Sequence variants of a minibinder against UPF0738 protein F4V44_06125

The target is the UPF0738 protein F4V44_06125 from Bacillaceae.

Target sequence: MTKRLTVTDVIIIPDKEVQFKLDSQDSLNDLKPSGQMLVDSEGLSFIYLLENEEAYTYISVPDTVWSSLKEVISNSLAVVVINGGERLLLPQFQEELEYLIDNIKGNSNYGEKMMNKVEAVFG

Starting minibinder sequence: MSEETKKLLKDLEALAEMIEIILKNKKDKEEAEKKLEKLYKEFEKDKEKLKSIKDPKEAEKFAKEVMKEQIEYFLPEEDAKKIYKRFLK

Predicted starting complex, target first:
């Protein structure tokens, strides 16, 4: 079963990076970032995939923190997870996020709630 | 169970879960629910068959065939390209 970790807080370091804080102190223990994201319309979230030899792990980025993601796009900031003293860069985060936002805007096939929320936050 | 088979089961399970997420994004919830029911019925059957294959090369061939069929059947073309690259490069 794939583990899900949820972003609960975002810290913006101006001109450097955006830091994700997770809802768990679970170790990121050799997890490799995939550079790939999915849309979870039911959860009103974007999912970033991680993997190690044993399992896949999802980083869920819920709509509650999306306003902070605007800084990633506006200033091309790197995105990192900071968890339990561990630091993990999430490559391709901006590129994947922009791709997903573009696919969702004006597209009711993602469901009205998801489409409307993406349009409201990312415009 | 061999380490090769464990890795193949990991990938098969992850694929089923990713297909579920993508299908649940669809506006037509009734159609999505029908496909999900079929997906998990087939996933359980394929999982058990994969466990029964002793030869690692035969297991890999079976798993890759199953994953290709699931991707092509269940996913729209745009999603399929992205997922195909991950599991079947």
């Amino acid at each position: 079963m794939t583990k899900r970790l949820t972003v609960t807080d975002v810290i913006i370091i101006p001109d450097k990076e955006v830091q994700f804080k997770l809802d768990s102190q679970d170790s990121l223990n050799d997890l490799k970032p995939s550079g790939q994201m999915l849309v979870d319309s039911e959860g009103l979230s974007f999912i970033y995939l991680l993997e190690n030899e044993e399992a896949y792990t999802y980083i869920s980025v819920p709509d509650t923190v999306w306003s902070s993601l605007k800084e990633v796009i506006s200033n091309s900031l790197a995105v990192v997870v900071i968890n339990g003293g561990e630091r993990l860069l999430l490559p391709q985060f901006q590129e994947e996020l922009e791709y997903l936002i573009d696919n969702i805007k004006g597209n009711s096939n993602y469901g009205e709630k998801m489409m409307n929320k993406v349009e409201a936050v990312f415009g | 169970m061999s380490e090769e088979t464990k890795k193949l089961l990991k990938d098969l399970e992850a694929l089923a879960e990713m297909i579920e997420i993508i299908l649940k994004n669809k506006k037509d919830k009734e159609e999505a629910e029908k496909k999900l029911e079929k997906l998990y019925k087939e996933f359980e059957k394929d999982k058990e068959k994969l466990k029964s294959i002793k030869d690692p090369k035969e297991a890999e061939k079976f798993a890759k065939e199953v994953m290709k069929e699931q991707i092509e059947y269940f996913l729209p073309e745009e999603d399929a390209k992205k997922i195909y690259k991950r599991f079947l490069k």

All structures and effects on binding described here come from computation, and none has been measured.

The first mutant, E3K, comes out ahead of the starting design in the prediction. Position 3 lies at the beginning of the binder's helix 1, and neither glutamate nor lysine keeps a lasting contact with the target there. The charge reversal might suit a site rich in acidic residues, but the contacts themselves do not explain the gain. This mutant becomes the template, meaning the best design so far, on which new substitutions are made and judged.

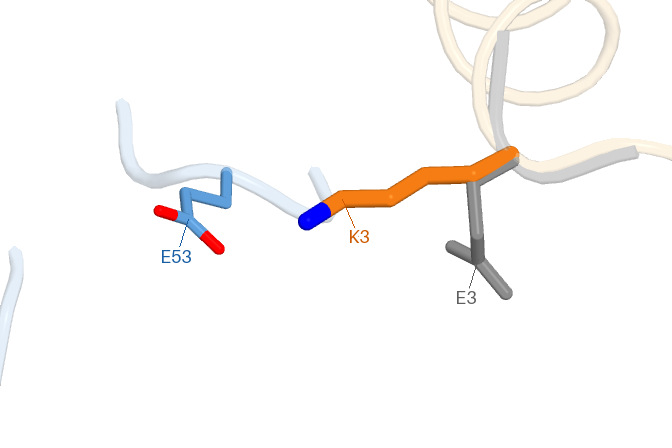
E3K is shown with target Glu53, with the old side chain in gray, the new one in orange and the target in blue. Only one of the repeated predictions is pictured each time, with dashes for its possible hydrogen bonds; only those that persist from model to model count as bonds in the text.

D11W makes predicted binding far weaker. In the template, Asp11 on helix 1 hydrogen bonds to target Tyr56, although it also sits near the like charge of target Glu51. The mutant cannot be placed reliably on the target, so there are no new contacts to inspect. Losing the hydrogen bond and having to fit a bulky indole probably cost more than relief of the repulsion returns. Asp11 stays.

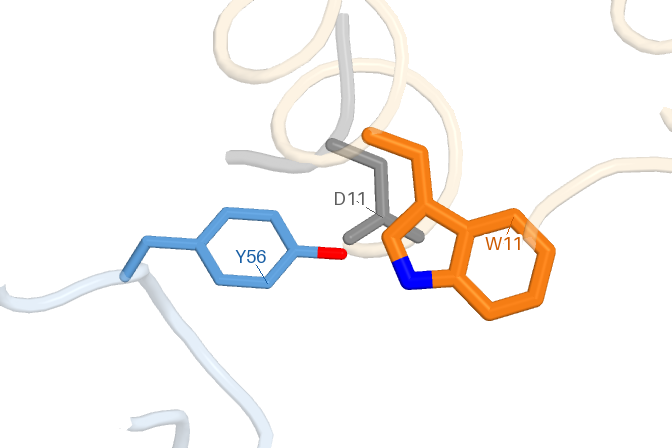
D11W is shown with target Tyr56.

With D11S+E13K, predicted affinity decreases sharply. Both positions are on helix 1, where the template's Asp11 bonds to target Tyr56 and its Glu13 only grazes target Met1. No dependable complex emerges for the pair. Serine is small, so crowding at position 11 is unlikely, but it may be too short to keep the hydrogen bond. The charge reversal at position 13 could also be responsible, and neither substitution is kept.

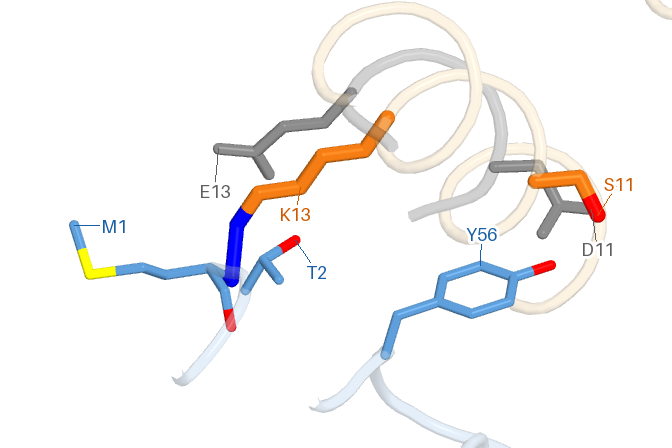
D11S+E13K is shown with target Met1, Thr2 and Tyr56.

N25Y+E78V comes out far behind in the prediction. Binder Asn25, at the end of helix 1, hydrogen bonds to the backbone of target Val39 and Ser41 and to the Ser41 side chain, while resting against both residues and target Tyr110. Binder Glu78, on helix 4, only brushes target Tyr99 and Tyr110. The mutant's position on the target is uncertain. Tyrosine is the likelier cause, since it cannot reproduce the closely spaced donor and acceptor of a small amide, but a contribution from the valine cannot be excluded. The template is unchanged.

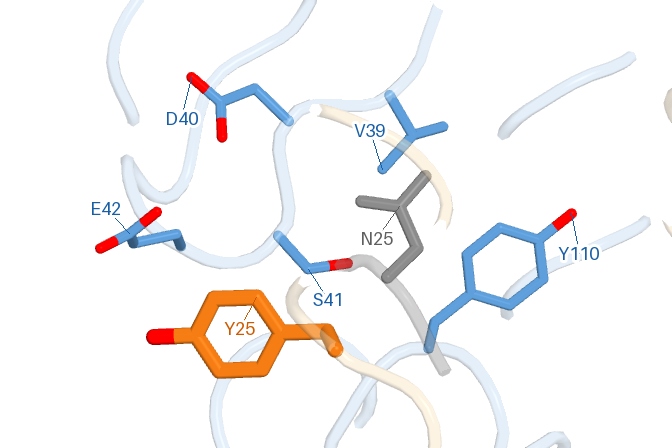
N25Y is shown with target Val39, Asp40, Ser41, Glu42 and Tyr110.

R86K leaves predicted binding about the same. Arg86, on the binder's helix 4, forms a salt bridge with target Glu51 and both touches and hydrogen bonds to target Gln36. Lysine keeps the salt bridge and the packing on Gln36, loses the hydrogen bond and adds contact with target Tyr56. This looks like an even trade, suggesting that the guanidinium group is not essential. The substitution is not carried forward.

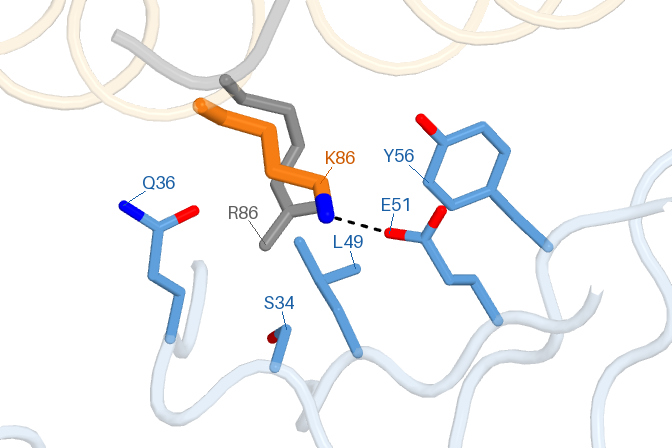
R86K is shown with target Ser34, Gln36, Leu49, Glu51 and Tyr56.

For F43L, the modelled interaction is essentially unchanged. Position 43 belongs to the binder's helix 2, and neither side chain makes sustained contact with the target. The binder seems to tolerate one hydrophobic residue in place of another here, and the template keeps Phe43.

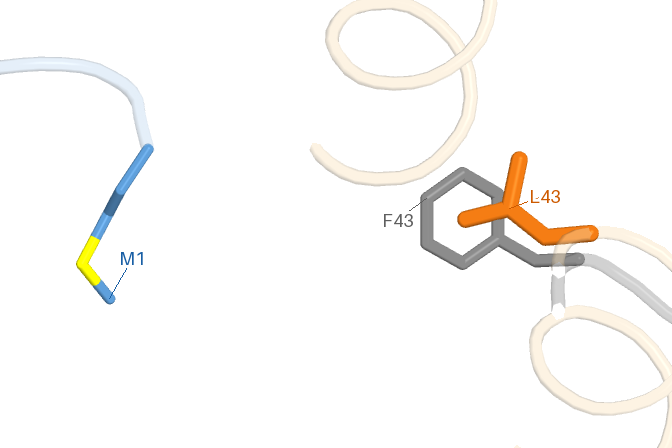
F43L is shown with target Met1.

E17L is predicted to diminish binding greatly. Glu17, midway along the binder's helix 1, hydrogen bonds to both the backbone and the side chain of target Thr2. A carboxylate is well suited to accepting bonds from a backbone NH and a hydroxyl, whereas leucine can accept neither. The mutant has no trustworthy bound structure, plausibly because this hold on the target's N-terminus is gone. Glu17 is retained.

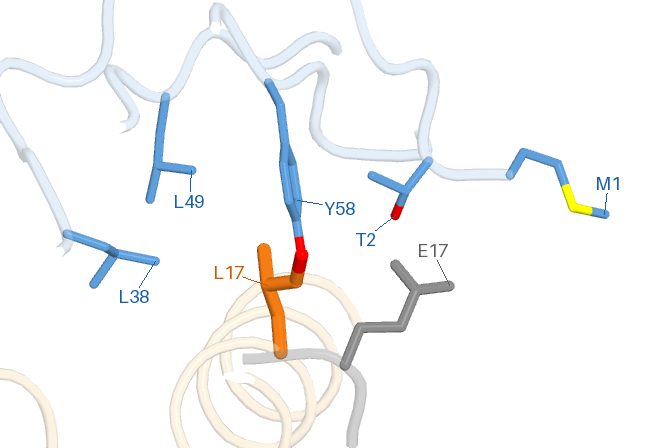
E17L is shown with target Met1, Thr2, Leu38, Leu49 and Tyr58.

The modelled interaction gets weaker with I22V. Binder Ile22, on helix 1, just reaches Leu38 on a target strand, and the shorter valine has no persistent target contact. The missing carbon may leave a small gap beside this hydrophobic residue, or it may loosen the binder's own packing. The template keeps isoleucine.

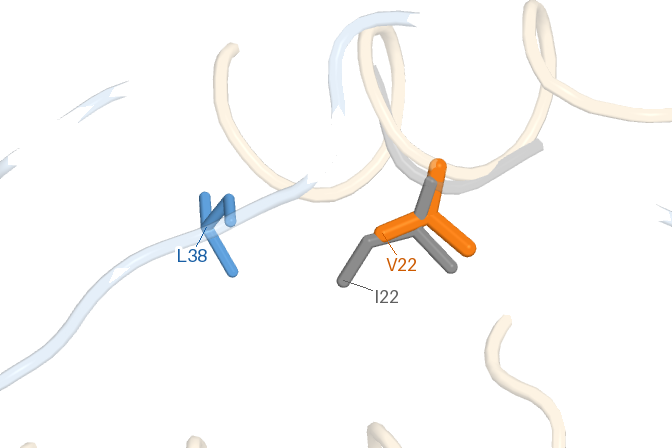
I22V is shown with target Leu38.

E13M+K26L falls behind the template in the prediction. Binder Glu13 on helix 1 lightly touches target Met1, and binder Lys26, in the loop after that helix, lightly touches target Asn109. Methionine and leucine make the same marginal contacts, so the interface offers no clear explanation. Trading charged residues for hydrophobic ones brings no visible extra packing here, and both substitutions are dropped.

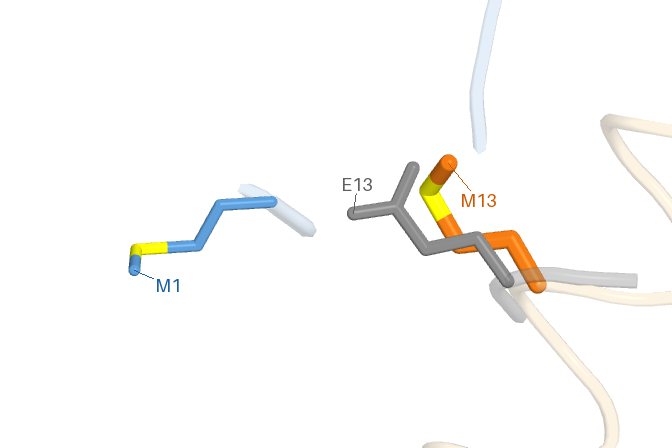
E13M is shown with target Met1.

Predicted binding is much weaker for E17W+K27R. In the template, Glu17 holds target Thr2, while the loop residue Lys27 lies against target Asn109 and shares a backbone-to-backbone hydrogen bond with it. The mutant yields no convincing arrangement on the target. Arginine could in principle keep a backbone bond, whereas tryptophan, like leucine before it, removes the carboxylate. That points toward position 17, though the effect of K27R is not isolated. Neither is adopted.

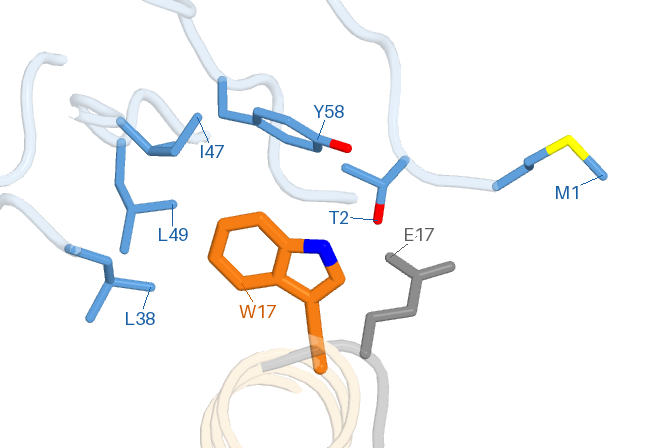
E17W is shown with target Met1, Thr2, Leu38, Ile47, Leu49 and Tyr58.

K10Q brings a large decrease in predicted affinity. Lys10, on the binder's helix 1, forms a salt bridge with target Glu51, hydrogen bonds to the backbone of target Asn52 and lies along target Glu54, Ala55 and Tyr56. With glutamine, the binding mode is left unresolved. This stretch of the target is strongly acidic, so a shorter, neutral side chain probably lacks both the charge and the reach that suit it. Lys10 remains.

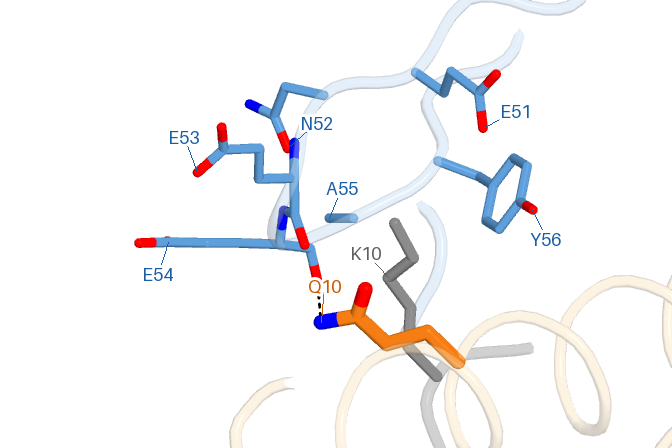
K10Q is shown with target Glu51, Asn52, Glu53, Glu54, Ala55 and Tyr56.

With I83V, the modelled interaction gets far weaker. Ile83, on the binder's helix 4, makes only glancing contact with target Leu38, yet the valine mutant cannot be positioned with any certainty. So faint a contact hardly accounts for so large an effect. One possibility is that the side chain's volume helps seat helix 4 against the rest of the binder. Valine is not taken up.

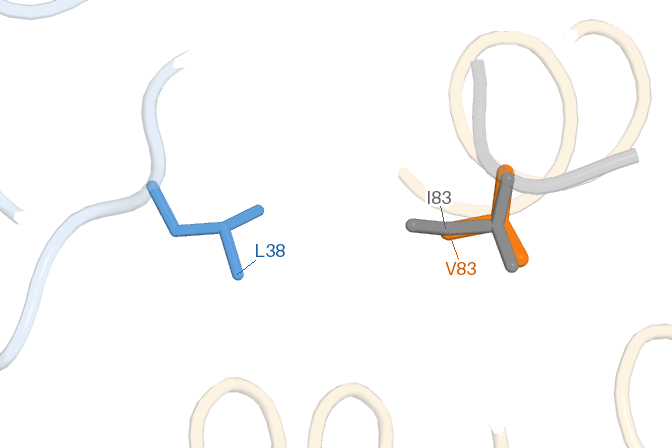
I83V is shown with target Leu38.

K24R+R86Q is predicted to boost binding. On the binder's helix 1, Arg24 rests against target Glu42 as Lys24 does in the template. On helix 4, Gln86 gives up the salt bridge to target Glu51 and the hydrogen bond to target Gln36, and only skims target Ser34, Gln36, Leu49, Glu51 and Tyr56. Elsewhere, binder Met18 gains packing against target Tyr58, and binder Lys82 now bonds to target Gln36 through its side chain instead of its backbone. A small settling of the interface may outweigh the lost salt bridge, but neither substitution can be credited alone. Both join E3K in the new template.

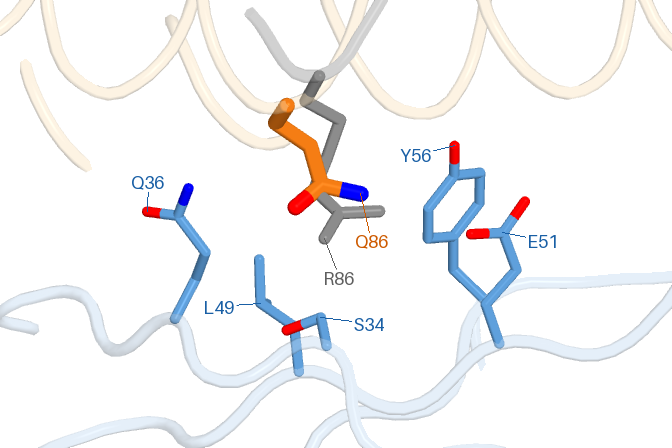
R86Q is shown with target Ser34, Gln36, Leu49, Glu51 and Tyr56.

Predicted affinity increases with I83L. Leucine loses even the light touch that binder Ile83 makes on target Leu38, so the benefit appears indirect. Binder Glu17 recovers the hydrogen bond to the backbone of target Thr2 seen in earlier models, and binder Lys82 returns to using its backbone to bond with target Gln36. Leucine has the volume of isoleucine without its beta branching and favors a helix more, whereas valine is both smaller and beta-branched. A better-seated helix 4 would therefore fit both results at this position. I83L enters the template.

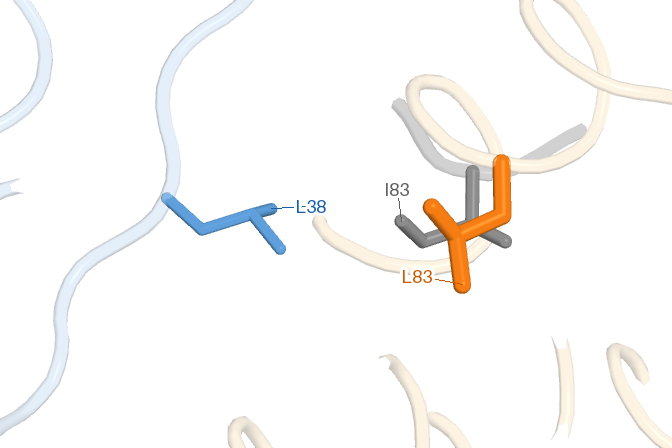
I83L is shown with target Leu38.

D11A+A14M lands far behind this template in the prediction. Both helix 1 positions face target Tyr56, with Asp11 hydrogen bonding to it and Ala14 packed against it. The mutant gives no reliable complex. Alanine at position 11 removes the hydrogen bond, and methionine may overfill a space that suits a methyl group. Every mutant lacking Asp11 has fared poorly, so this pair does not establish that methionine is harmful by itself. Both are left out.

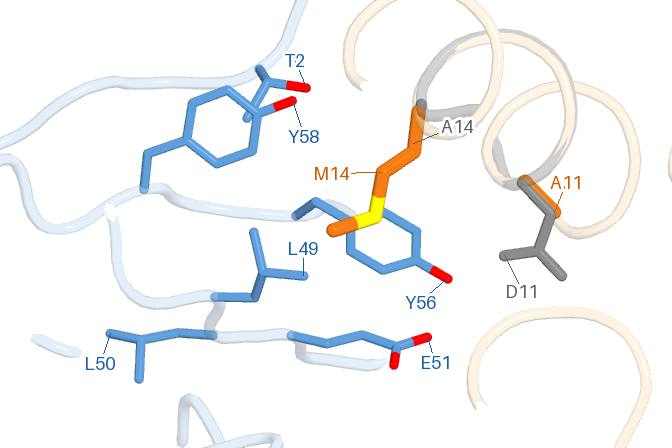
D11A+A14M is laid onto the earlier design's pose and shown with target Thr2, Leu49, Leu50, Glu51, Tyr56 and Tyr58.

N25Y+K29M is predicted to diminish binding severely. Binder Tyr25 still touches target Ser41 but loses the asparagine's hydrogen bonds, along with its packing on target Val39 and Tyr110. On helix 2, the template's Lys29 forms a salt bridge with target Glu42, while Met29 has no stable target contact. Between the two, binder Lys27 loses both its backbone bond and its packing with target Asn109. Both mutants containing N25Y do badly, which suggests that the ring disrupts this end of the interface, although the lost salt bridge may contribute here. The template stands.

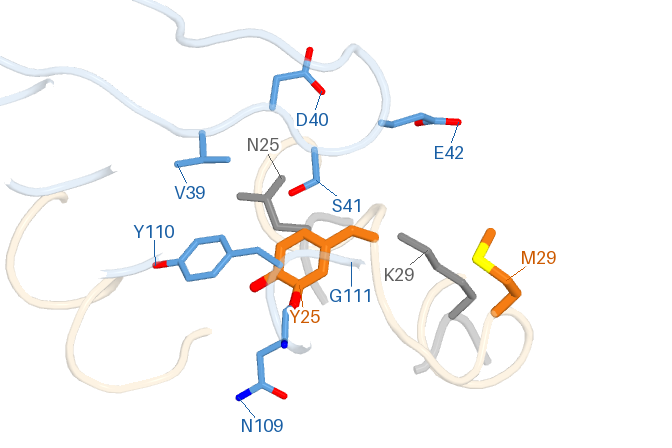
N25Y+K29M is shown with target Val39, Asp40, Ser41, Glu42, Asn109, Tyr110 and Gly111.

The best design overall is E3K+K24R+I83L+R86Q. Its predicted binding is far stronger than that of the starting design, and its interface is modelled with confidence.

Final minibinder sequence: MSKETKKLLKDLEALAEMIEIILRNKKDKEEAEKKLEKLYKEFEKDKEKLKSIKDPKEAEKFAKEVMKEQIEYFLPEEDAKKLYKQFLK

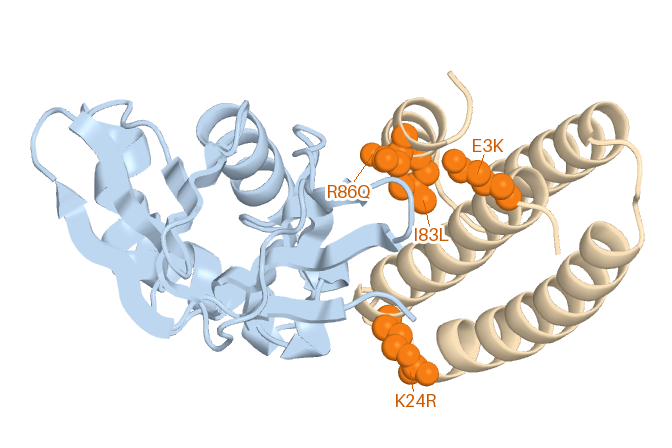
The whole final complex is shown with the target in pale blue, the binder in pale orange and the side chains that differ from the start as orange spheres.

Against this target, the predictions favor a binder whose helix 1 carries most of the interface through well-placed polar side chains. They favor a long, positive lysine at position 10 for target Glu51 and its neighboring backbone, aspartate at 11 for target Tyr56, glutamate at 17 for target Thr2, and a compact asparagine at 25 for target Val39 and Ser41. Between these, binder Ala14, Met18 and Ile21, joined by Phe87 from helix 4, provide nonpolar cover for the target patch of Leu38, Leu49, Tyr56 and Tyr58. At the far end of helix 1 and just beyond it, binder Arg24 and Lys29 put positive charge beside target Glu42, and the backbone of binder Lys27 pairs with that of target Asn109.

On helix 4, the best model has Lys82 engaging target Gln36, Met37, Glu96 and Tyr99, and Gln86 now hydrogen bonding to target Gln36 and Glu51. A neutral polar residue thus serves at position 86, at least alongside Arg24. Binder positions with little or no target contact matter too, with the predictions preferring lysine at 3, isoleucine at 22 and leucine at 83. They argue against shrinking position 22 or 83 to valine, removing the charge at 10, and exchanging the hydrogen-bonding side chains of helix 1 for hydrophobic or bulky aromatic ones.